Target: acetate kinase from Enterobacteriaceae, possibly one domain of it.

Target sequence: MGIHIFRQLLPDAPSVAVFDTAFHQTLDEPAYIYPLPWHYYAELGIRRYGFHGTSHKYVSGVLAEKLGVPLSALRVICCHLGNGSSICAIKNGRSVNTSMGFTPQSGVMMGTRSGDIDPSILPWIAQRESKTPQQLNQLLNNESGLLGVSGVSSDYRDVEQAANTGNRQAKLALTLFAERIRATIGSYIMQMGGLDALVFTGGHWRELSARQIGGLP

Starting binder: MRIDIVEAEEVEEFEDDDDVDFVAIIFRDDDDDDDDGGRDKWVEVIFIDGGKVRIYRLKLRFSS

Backbone model:
């Protein structure tokens, strides 16, 4: 599935973002506007676009088909859990919110990506450690998440193995990962006024959904 | 709070040609809470894995 998307979009690198974001074109302003001075949106196009839209759209469509109802009759939360991870709230057959934003960095904690943090941390680190904007971006995207917190690996399976042998930072990383997903699901349930289906998919859904399902039950 | 699976029943199994794997938990709106004063809840779970679709009905118990 992911391989097909990449083959389809190489060598058209700019079109990769278009395919992943298309499903999320249905977001309304309260879901996609960041609370920044207006010109960042109006002149620079800074807003939530969302990603993994191809996966969220396809999986929710298959779910509706298997249930024998139109997707428009369901309130669905779809969690795409892979190398990157995002969550999408689907209501009336449309994406109404999603966790990735202007870039795929924001939202839930990922293998190497921090997801959402307090943005005031960045200028503080920049001044103290003399980091450029590019170095801060590298920190958030490539050195954070499961890797950064666990000190072990960006791969959930490796972190889980370390946690099972007593590594405290690995155990914390897994707990933090699960709690961020749970918090997002709770937020989206409230926004949709309820939930009919919770879906887990992506490259690592079996490992990650087992923990989420076990943690929920 | 603790959630336990107290009953599980495989309802259906069949082959399917969709090229996607996922698990979905379906929460029923109709009140089928007929025996425990509201501490148990039925959900439907659909697994699609390697072209095989399995559908389960699980009875969940919530406890403190």
């Amino acid at each position: 599935m992911g391989i097909h998307i990449f083959r389809q979009l190489l060598p058209d690198a700019p079109s990769v973002a278009v395919f992943d974001t298309a499903f999320h074109q249905t977001l309304d302003e309260p879901a996609y506007i960041y609370p920044l001075p207006w010109h960042y949106y109006a002149e620079l196009g800074i807003r939530r676009y969302g990603f993994h839209g191809t996966s969220h759209k396809y999986v929710s469509g298959v779910l509706a088909e298997k249930l024998g109802v139109p997707l428009s009759a369901l309130r669905v939360i779809c969690c795409h859990l892979g190398n990157g991870s995002s969550i999408c709230a689907i209501k009336n057959g449309r994406s109404v919110n999603t966790s990735m934003g202007f870039t795929p960095q924001s939202g839930v904690m990922m293998g190497t990506r921090s997801g959402d943090i307090d943005p005031s941390i960045l200028p503080w680190i920049a001044q103290r450690e003399s980091k450029t904007p590019q170095q801060l971006n590298q920190l958030l995207n490539n050195e954070s998440g499961l890797l950064g917190v666990s000190g072990v690996s960006s791969d959930y399976r490796d972190v889980e193995q370390a946690a099972n042998t007593g590594n405290r930072q690995a155990k914390l990383a897994l707990t933090l990962f699960a709690e961020r997903i749970r918090a997002t699901i709770g937020s989206y349930i409230m926004q949709m006024g309820g939930l009919d289906a919770l879906v887990f998919t992506g490259g690592h859904w079996r490992e990650l959904s087992a923990r989420q399902i076990g943690g929920l039950p | 709070m603790r959630i336990d699976i107290v009953e599980a029943e495989e309802v259906e199994e069949f082959e399917d040609d969709d090229d996607v794997d996922f698990v979905a938990i379906i929460f029923r709106d109709d009140d089928d809470d007929d025996d425990d004063g509201g501490r148990d809840k039925w959900v439907e779970v659909i697994f699609i894995d390697g072209g095989k679709v399995r559908i389960y009905r699980l009875k969940l118990r919530f406890s403190s």

Every structure and every effect on binding described here was computed, and none was measured in the laboratory.

### D18F, V20K, F22L, D49T

This mutant was predicted to be strongly damaging, so the starting design remained the parent. In the parent, the binder's loop residue D18 paired with the target's K66, V20 lay against the target's Y58, and F22 on strand 2 filled a pocket formed by V59, V62, L63, V199 and T201. D49 on strand 3 formed a salt bridge with the target's R206. The mutant's complex could not be placed reliably, so its new contacts cannot be read. One likely factor is that threonine at 49 has no charge to offer R206.

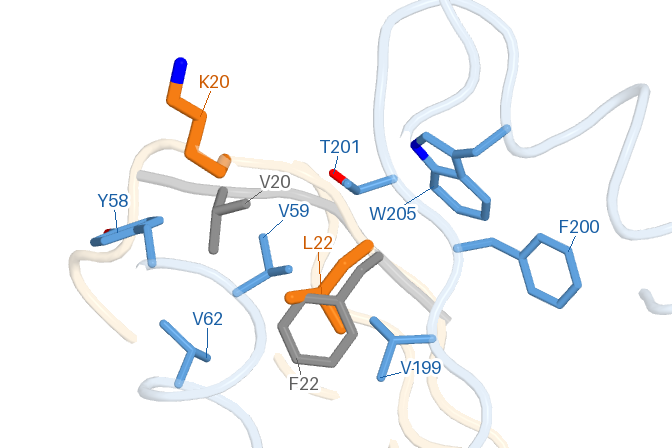
Close-up of F22L and V20K near target residues Y58, V59, V62, V199, F200, T201 and W205, with the old side chains gray, the new ones orange and the target's residues blue. Only one of the repeated predictions is pictured each time, with dashes for its possible hydrogen bonds; only those that persist from model to model count as bonds in the text.

### F47R

This single mutation was predicted to be advantageous, and the mutant became the parent. F47, on the binder's strand 3, had made no lasting contact. R47 lay against the target's W205 and hydrogen-bonded to the backbone of P217, although it also sat near the like-charged R206. The gain probably reflects arginine's length and polarity, which gave this position a role at the interface. Elsewhere, the binder's Y56 gained contact with P217, while I3 lost L216 and P217.

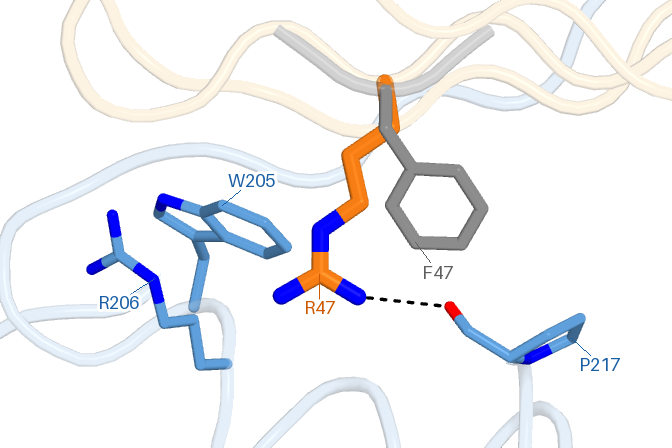
Close-up of F47R beside target residues W205, R206 and P217.

### D18R, V20T, F27A, D49F

The calculation strongly disfavored this mutant, and the parent was kept. D18, V20 and D49 had the roles already described, while F27, in the loop after strand 2, covered the target's L195 and D196 and shared a backbone hydrogen bond with D196. Again the complex had no dependable placement. D18R may have contributed by setting a positive charge near the target's K66, but the four mutations cannot be separated.

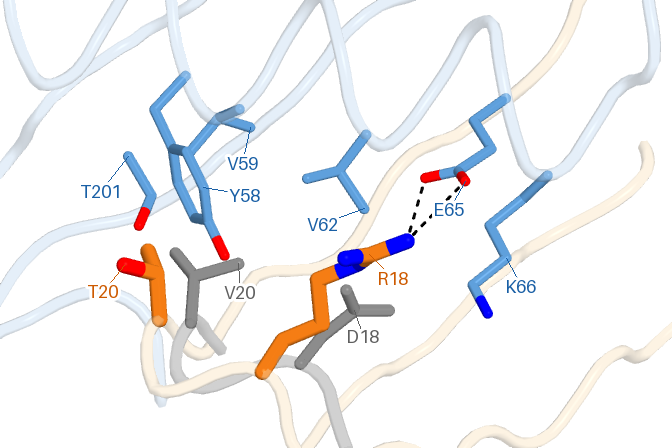
Close-up of D18R and V20T near target residues Y58, V59, V62, E65, K66 and T201.

### E10L, D16T, D18N

Together these mutations scored above the parent in the prediction and were carried forward. In the binder's loop before strand 2, T16 exchanged a salt bridge with the target's K66 for a hydrogen bond. N18 kept its contact with V62 and hydrogen-bonded to Y58 and K66. L10, on strand 1, touched nothing on the target, as E10 had before it. N18 may have helped by staying polar while removing the negative charge that had faced the target's E65.

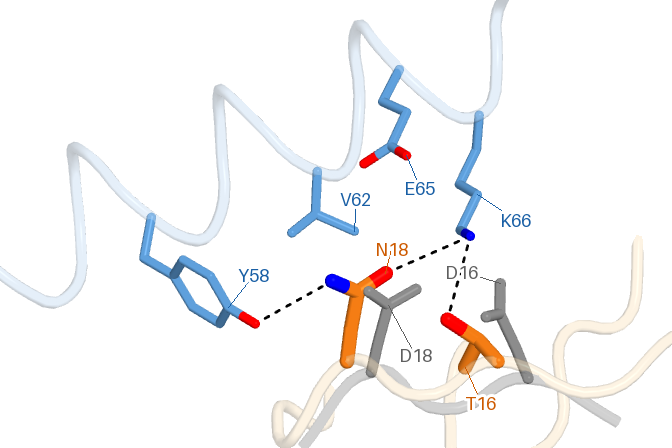
Close-up of D18N and D16T near target residues Y58, V62, E65 and K66.

### V23I, V45F, R47F

A large predicted loss followed, and the parent stayed in place. On strand 2, I23 kept its backbone pairing with the target's F200 and its contact with W205, but lost I213. On strand 3, F45 only grazed I213 and L216, where V45 had rested on L216. F47 still met W205 but gave up the hydrogen bonds to the backbone of L216 and P217. Phenylalanine's nonpolar side chain cannot make those bonds, which may be part of the cause.

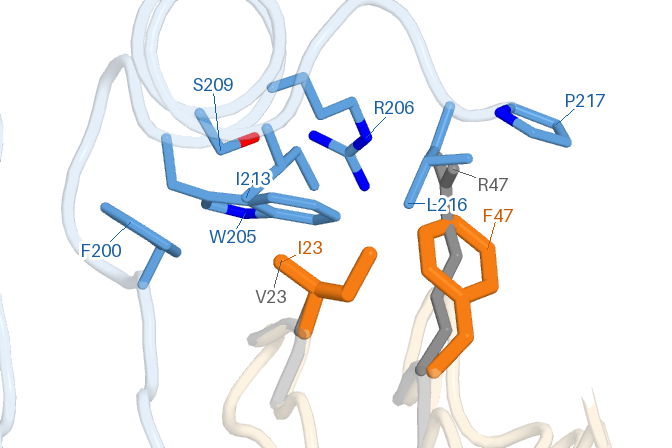
Close-up of V23I and R47F near target residues F200, W205, R206, S209, I213, L216 and P217.

### F14N, T16K, A24Q, Y56F

This mutant was predicted to destabilize the complex severely, leaving the parent unchanged. F14 on the binder's strand 1 had covered the target's K66, and T16 had hydrogen-bonded to it. A24 on strand 2 had fitted against L63 and V199, and Y56 on strand 4 had lightly touched P217. No trustworthy placement emerged. Glutamine at 24 is a plausible contributor, being larger and more polar than alanine beside nonpolar L63 and V199.

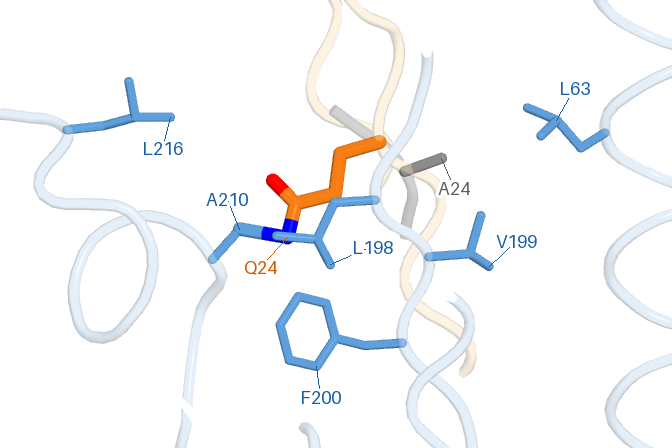
Close-up of A24Q near target residues L63, L198, V199, F200, A210 and L216.

### I26M, F27V, Y56W, L58F

This mutant scored below the parent in the prediction and was dropped. M26 on strand 2 kept the target's L67 and added A197. V27 kept L195, D196 and the backbone bond to D196. On strand 4, W56 lost its light touch on P217, while F58 moved from L216 to P217. Contacts from the binder's F14 to K66 and from A24 to V199 also disappeared. With gains and losses mixed, the contacts do not clearly explain the result.

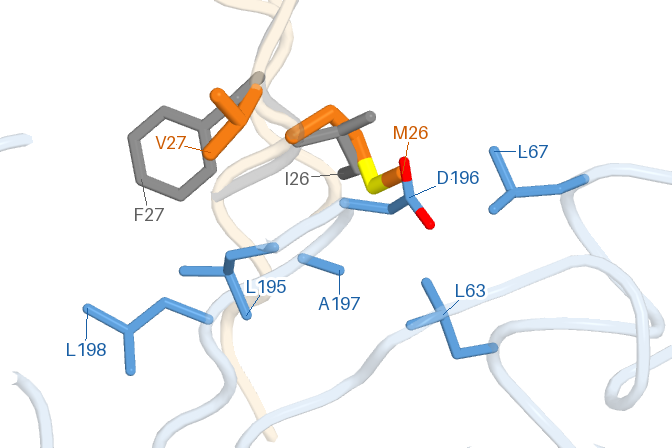
Close-up of F27V and I26M near target residues L63, L67, L195, D196, A197 and L198.

### I5V, A8E, F14Y, D40Y

The calculation favored this combination, which became the parent. On the binder's strand 1, V5 formed a backbone pairing with the target's G214 and touched G215, where I5 had only brushed I213. E8 reached P217, which A8 had not. Y14 made lighter contact with K66 than F14 had, and Y40 touched nothing. I3 also gained a backbone bond to G214. The extra contacts along the target's loop may account for the improvement, with E8's longer side chain supplying one of them.

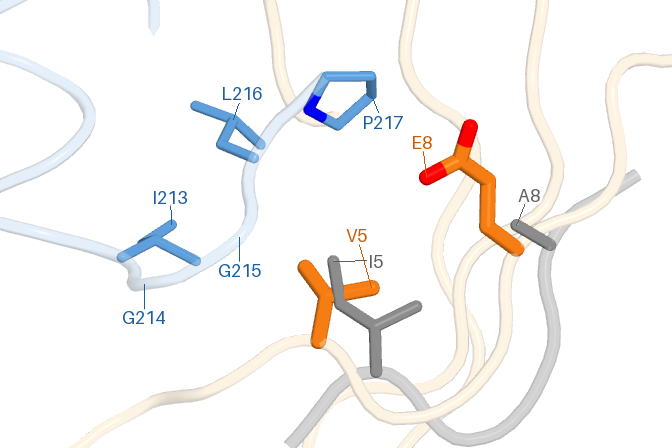
Close-up of I5V and A8E near target residues I213, G214, G215, L216 and P217.

### Y14R, D21I, I26F, L60V

The predicted effect was strongly damaging, and the parent was retained. Y14 had lain close to the target's K66, and I26 had covered L67. D21, in the loop before strand 2, had bonded to T201 through its backbone, touched W205 and formed a salt bridge with R206. L60 on strand 4 had only grazed I213. The mutant could not be placed with confidence. Repulsion between R14 and K66 is one possible contributor.

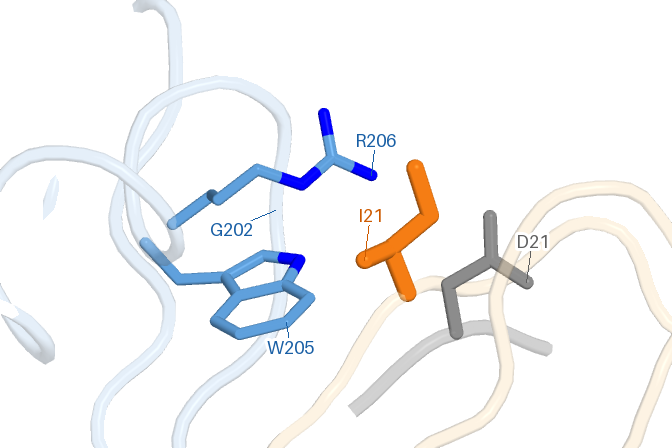
Close-up of D21I near target residues G202, W205 and R206.

### T16E, V20I, V23N, I25V

This mutant was predicted to be damaging, though not among the worst, and it was not adopted. E16 formed a salt bridge with the target's K66, and I20 still covered Y58. On strand 2, N23 and V25 kept their backbone bonds to F200 and L198, but N23 lost side-chain contact with F200 and L216, and V25 lost F200, I213 and L216. Asparagine's polarity and valine's smaller size probably weakened this nonpolar surface. The backbone bonds from I3 and V5 to G214 were also lost.

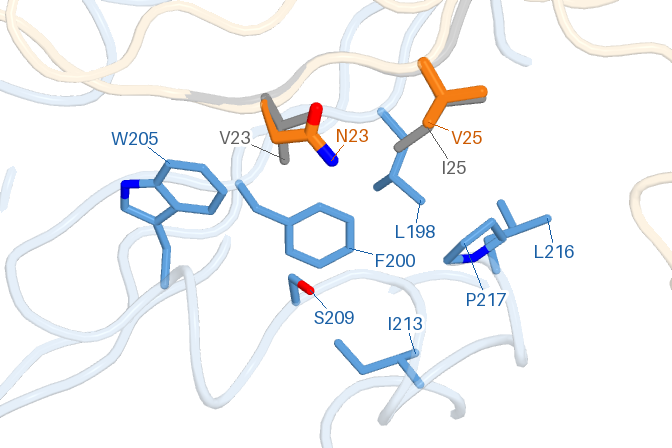
Close-up of V23N and I25V near target residues L198, F200, W205, S209, I213, L216 and P217.

### D4T, E8I, R47A, L60R

A large predicted loss kept the parent in place. None of the four new side chains held a lasting contact with the target. E8 had touched P217, R47 had engaged W205 and P217, and D4 and L60 had made only glancing contacts. The backbone bonds from I3 and V5 to G214 vanished too. Alanine at 47 is probably too short to replace arginine's contacts, but the other mutations may have mattered as much.

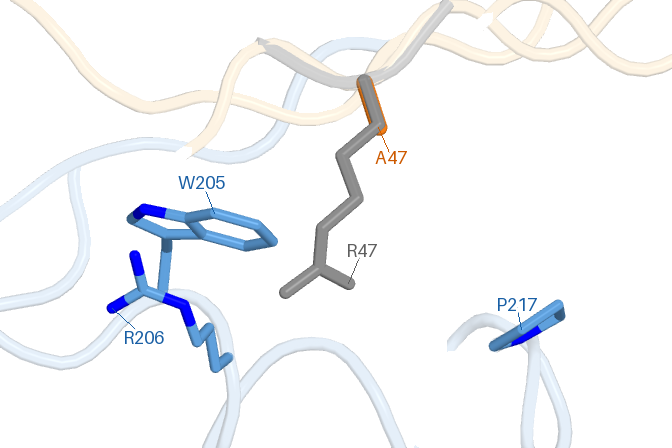
Close-up of R47A near target residues W205, R206 and P217.

### R47G

Alone, this mutation scored below the parent in the prediction and was rejected. Glycine has no side chain, so contact with the target's W205 and P217 was lost, including the hydrogen bond to P217's backbone. That is the likeliest reason for the decline. The change also cost the binder its I3 and V5 backbone bonds to G214, even though N18 regained a hydrogen bond to Y58.

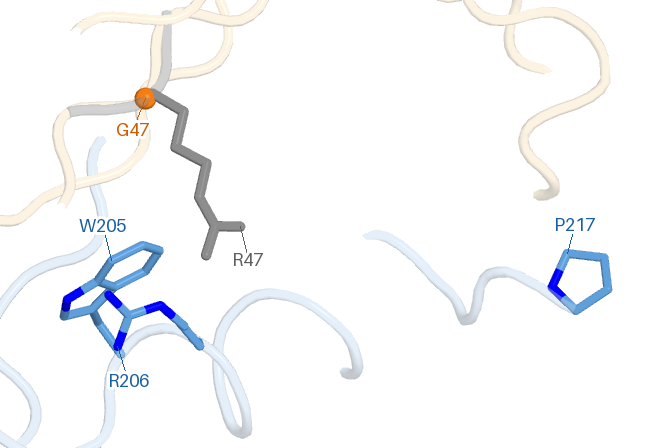
Close-up of R47G near target residues W205, R206 and P217.

### G37D

This mutation was predicted to be tolerated, with essentially no change, and the parent stayed as it was. Position 37 lies in a binder loop that touched nothing on the target with either residue. That distance probably explains the neutral result.

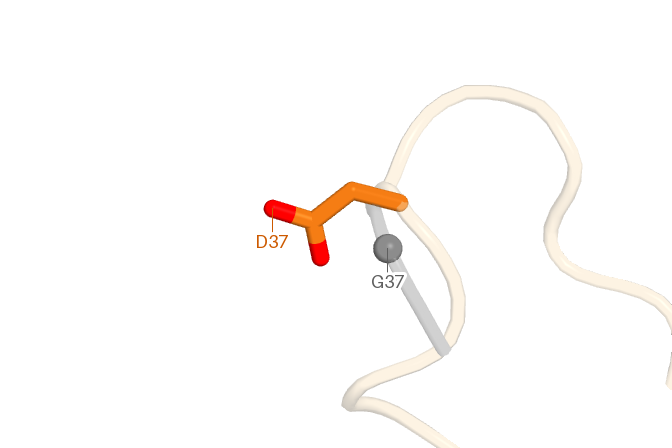
Close-up of G37D, with no target residue close enough to be drawn.

### D21G, I26V, D31P, L58V

The combination was predicted to stabilize the complex and became the parent. G21 lost the salt bridge with the target's R206 but kept its backbone bond to T201 and gained another to W205. V26 still covered L67, V58 still met P217, and P31 remained clear of the target. Elsewhere, T16 lost its hydrogen bond to K66, while N18 gained one to Y58. The contacts do not show which mutation helped, only that D21's charge was dispensable in this setting.

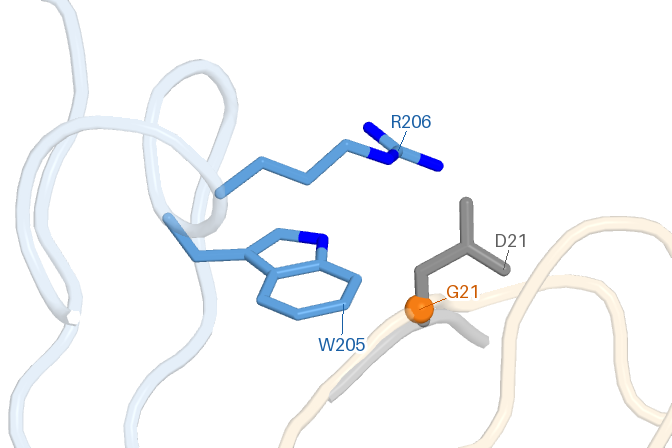
Close-up of D21G near target residues W205 and R206.

### V20A, Y56R, V58E

This mutant was strongly disfavored by the calculation, so the parent stood. A20 still touched the target's Y58. On strand 4, R56 and E58 both gave up P217: R56 came near the like-charged R211, while E58 formed a salt bridge with it. I3 and V5 again lost their backbone bonds to G214. Repulsion between R56 and R211 may have contributed, and E58's new salt bridge did not rescue the mutant.

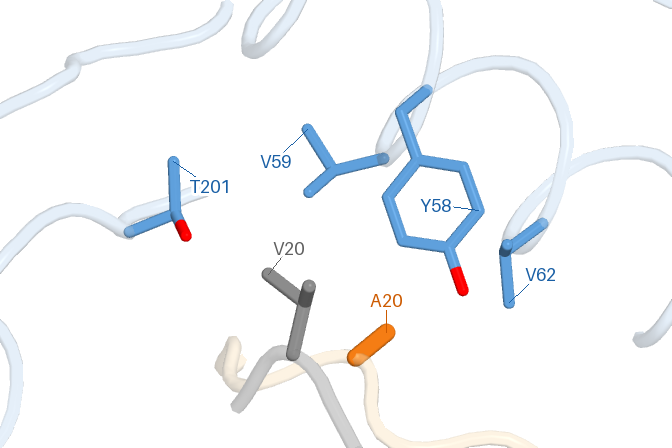
Close-up of V20A near target residues Y58, V59, V62 and T201.

### The best design

The best design was the D21G, I26V, D31P, L58V mutant, predicted to bind far better than the starting design.

Final binder: MRIDVVEEELVEEYETDNDVGFVAIVFRDDPDDDDDGGRYKWVEVIRIDGGKVRIYRVKLRFSS

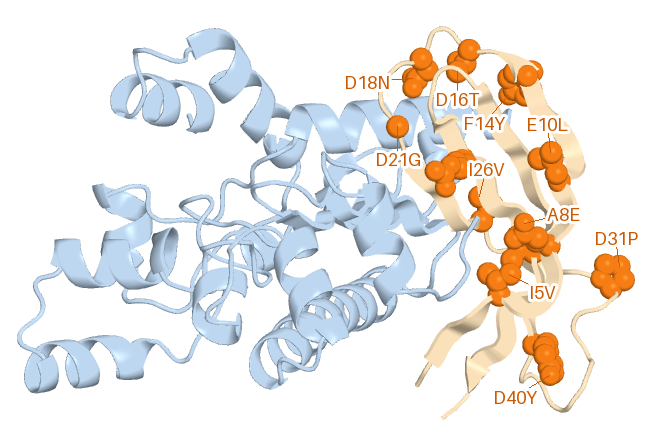
The whole final complex, with the target pale blue, the binder pale orange and the side chains that differ from the start shown as orange spheres.

### What this target wants from a binder

The predictions favor a nonpolar strand 2 held to the target by backbone bonds. F22 fills the pocket around V59, V62 and L63, V23 and I25 cover F200 and its neighbors, and a small A24 fits beside L63. Every replacement tried at these four positions came in a losing combination, so their individual costs are unknown. V20 also belongs to this surface, while position 26 accepted valine in a winning combination.

The clearest single lesson is R47: its arrival alone helped and its loss to glycine alone hurt. A long, polar side chain suits W205 and the backbone of P217. D49 is worth keeping opposite R206, though its replacements were never tested alone.

Near K66 and E65, neutral polar T16 and N18 were favored as part of a combination, and added positive charge is best avoided. On strand 1, it pays to preserve the backbone bonds from I3 and V5 to G214, since all four mutants seen to lose them scored worse. On strand 4, Y56 and a modest nonpolar residue at 58 suit P217 better than the charged pair tried there.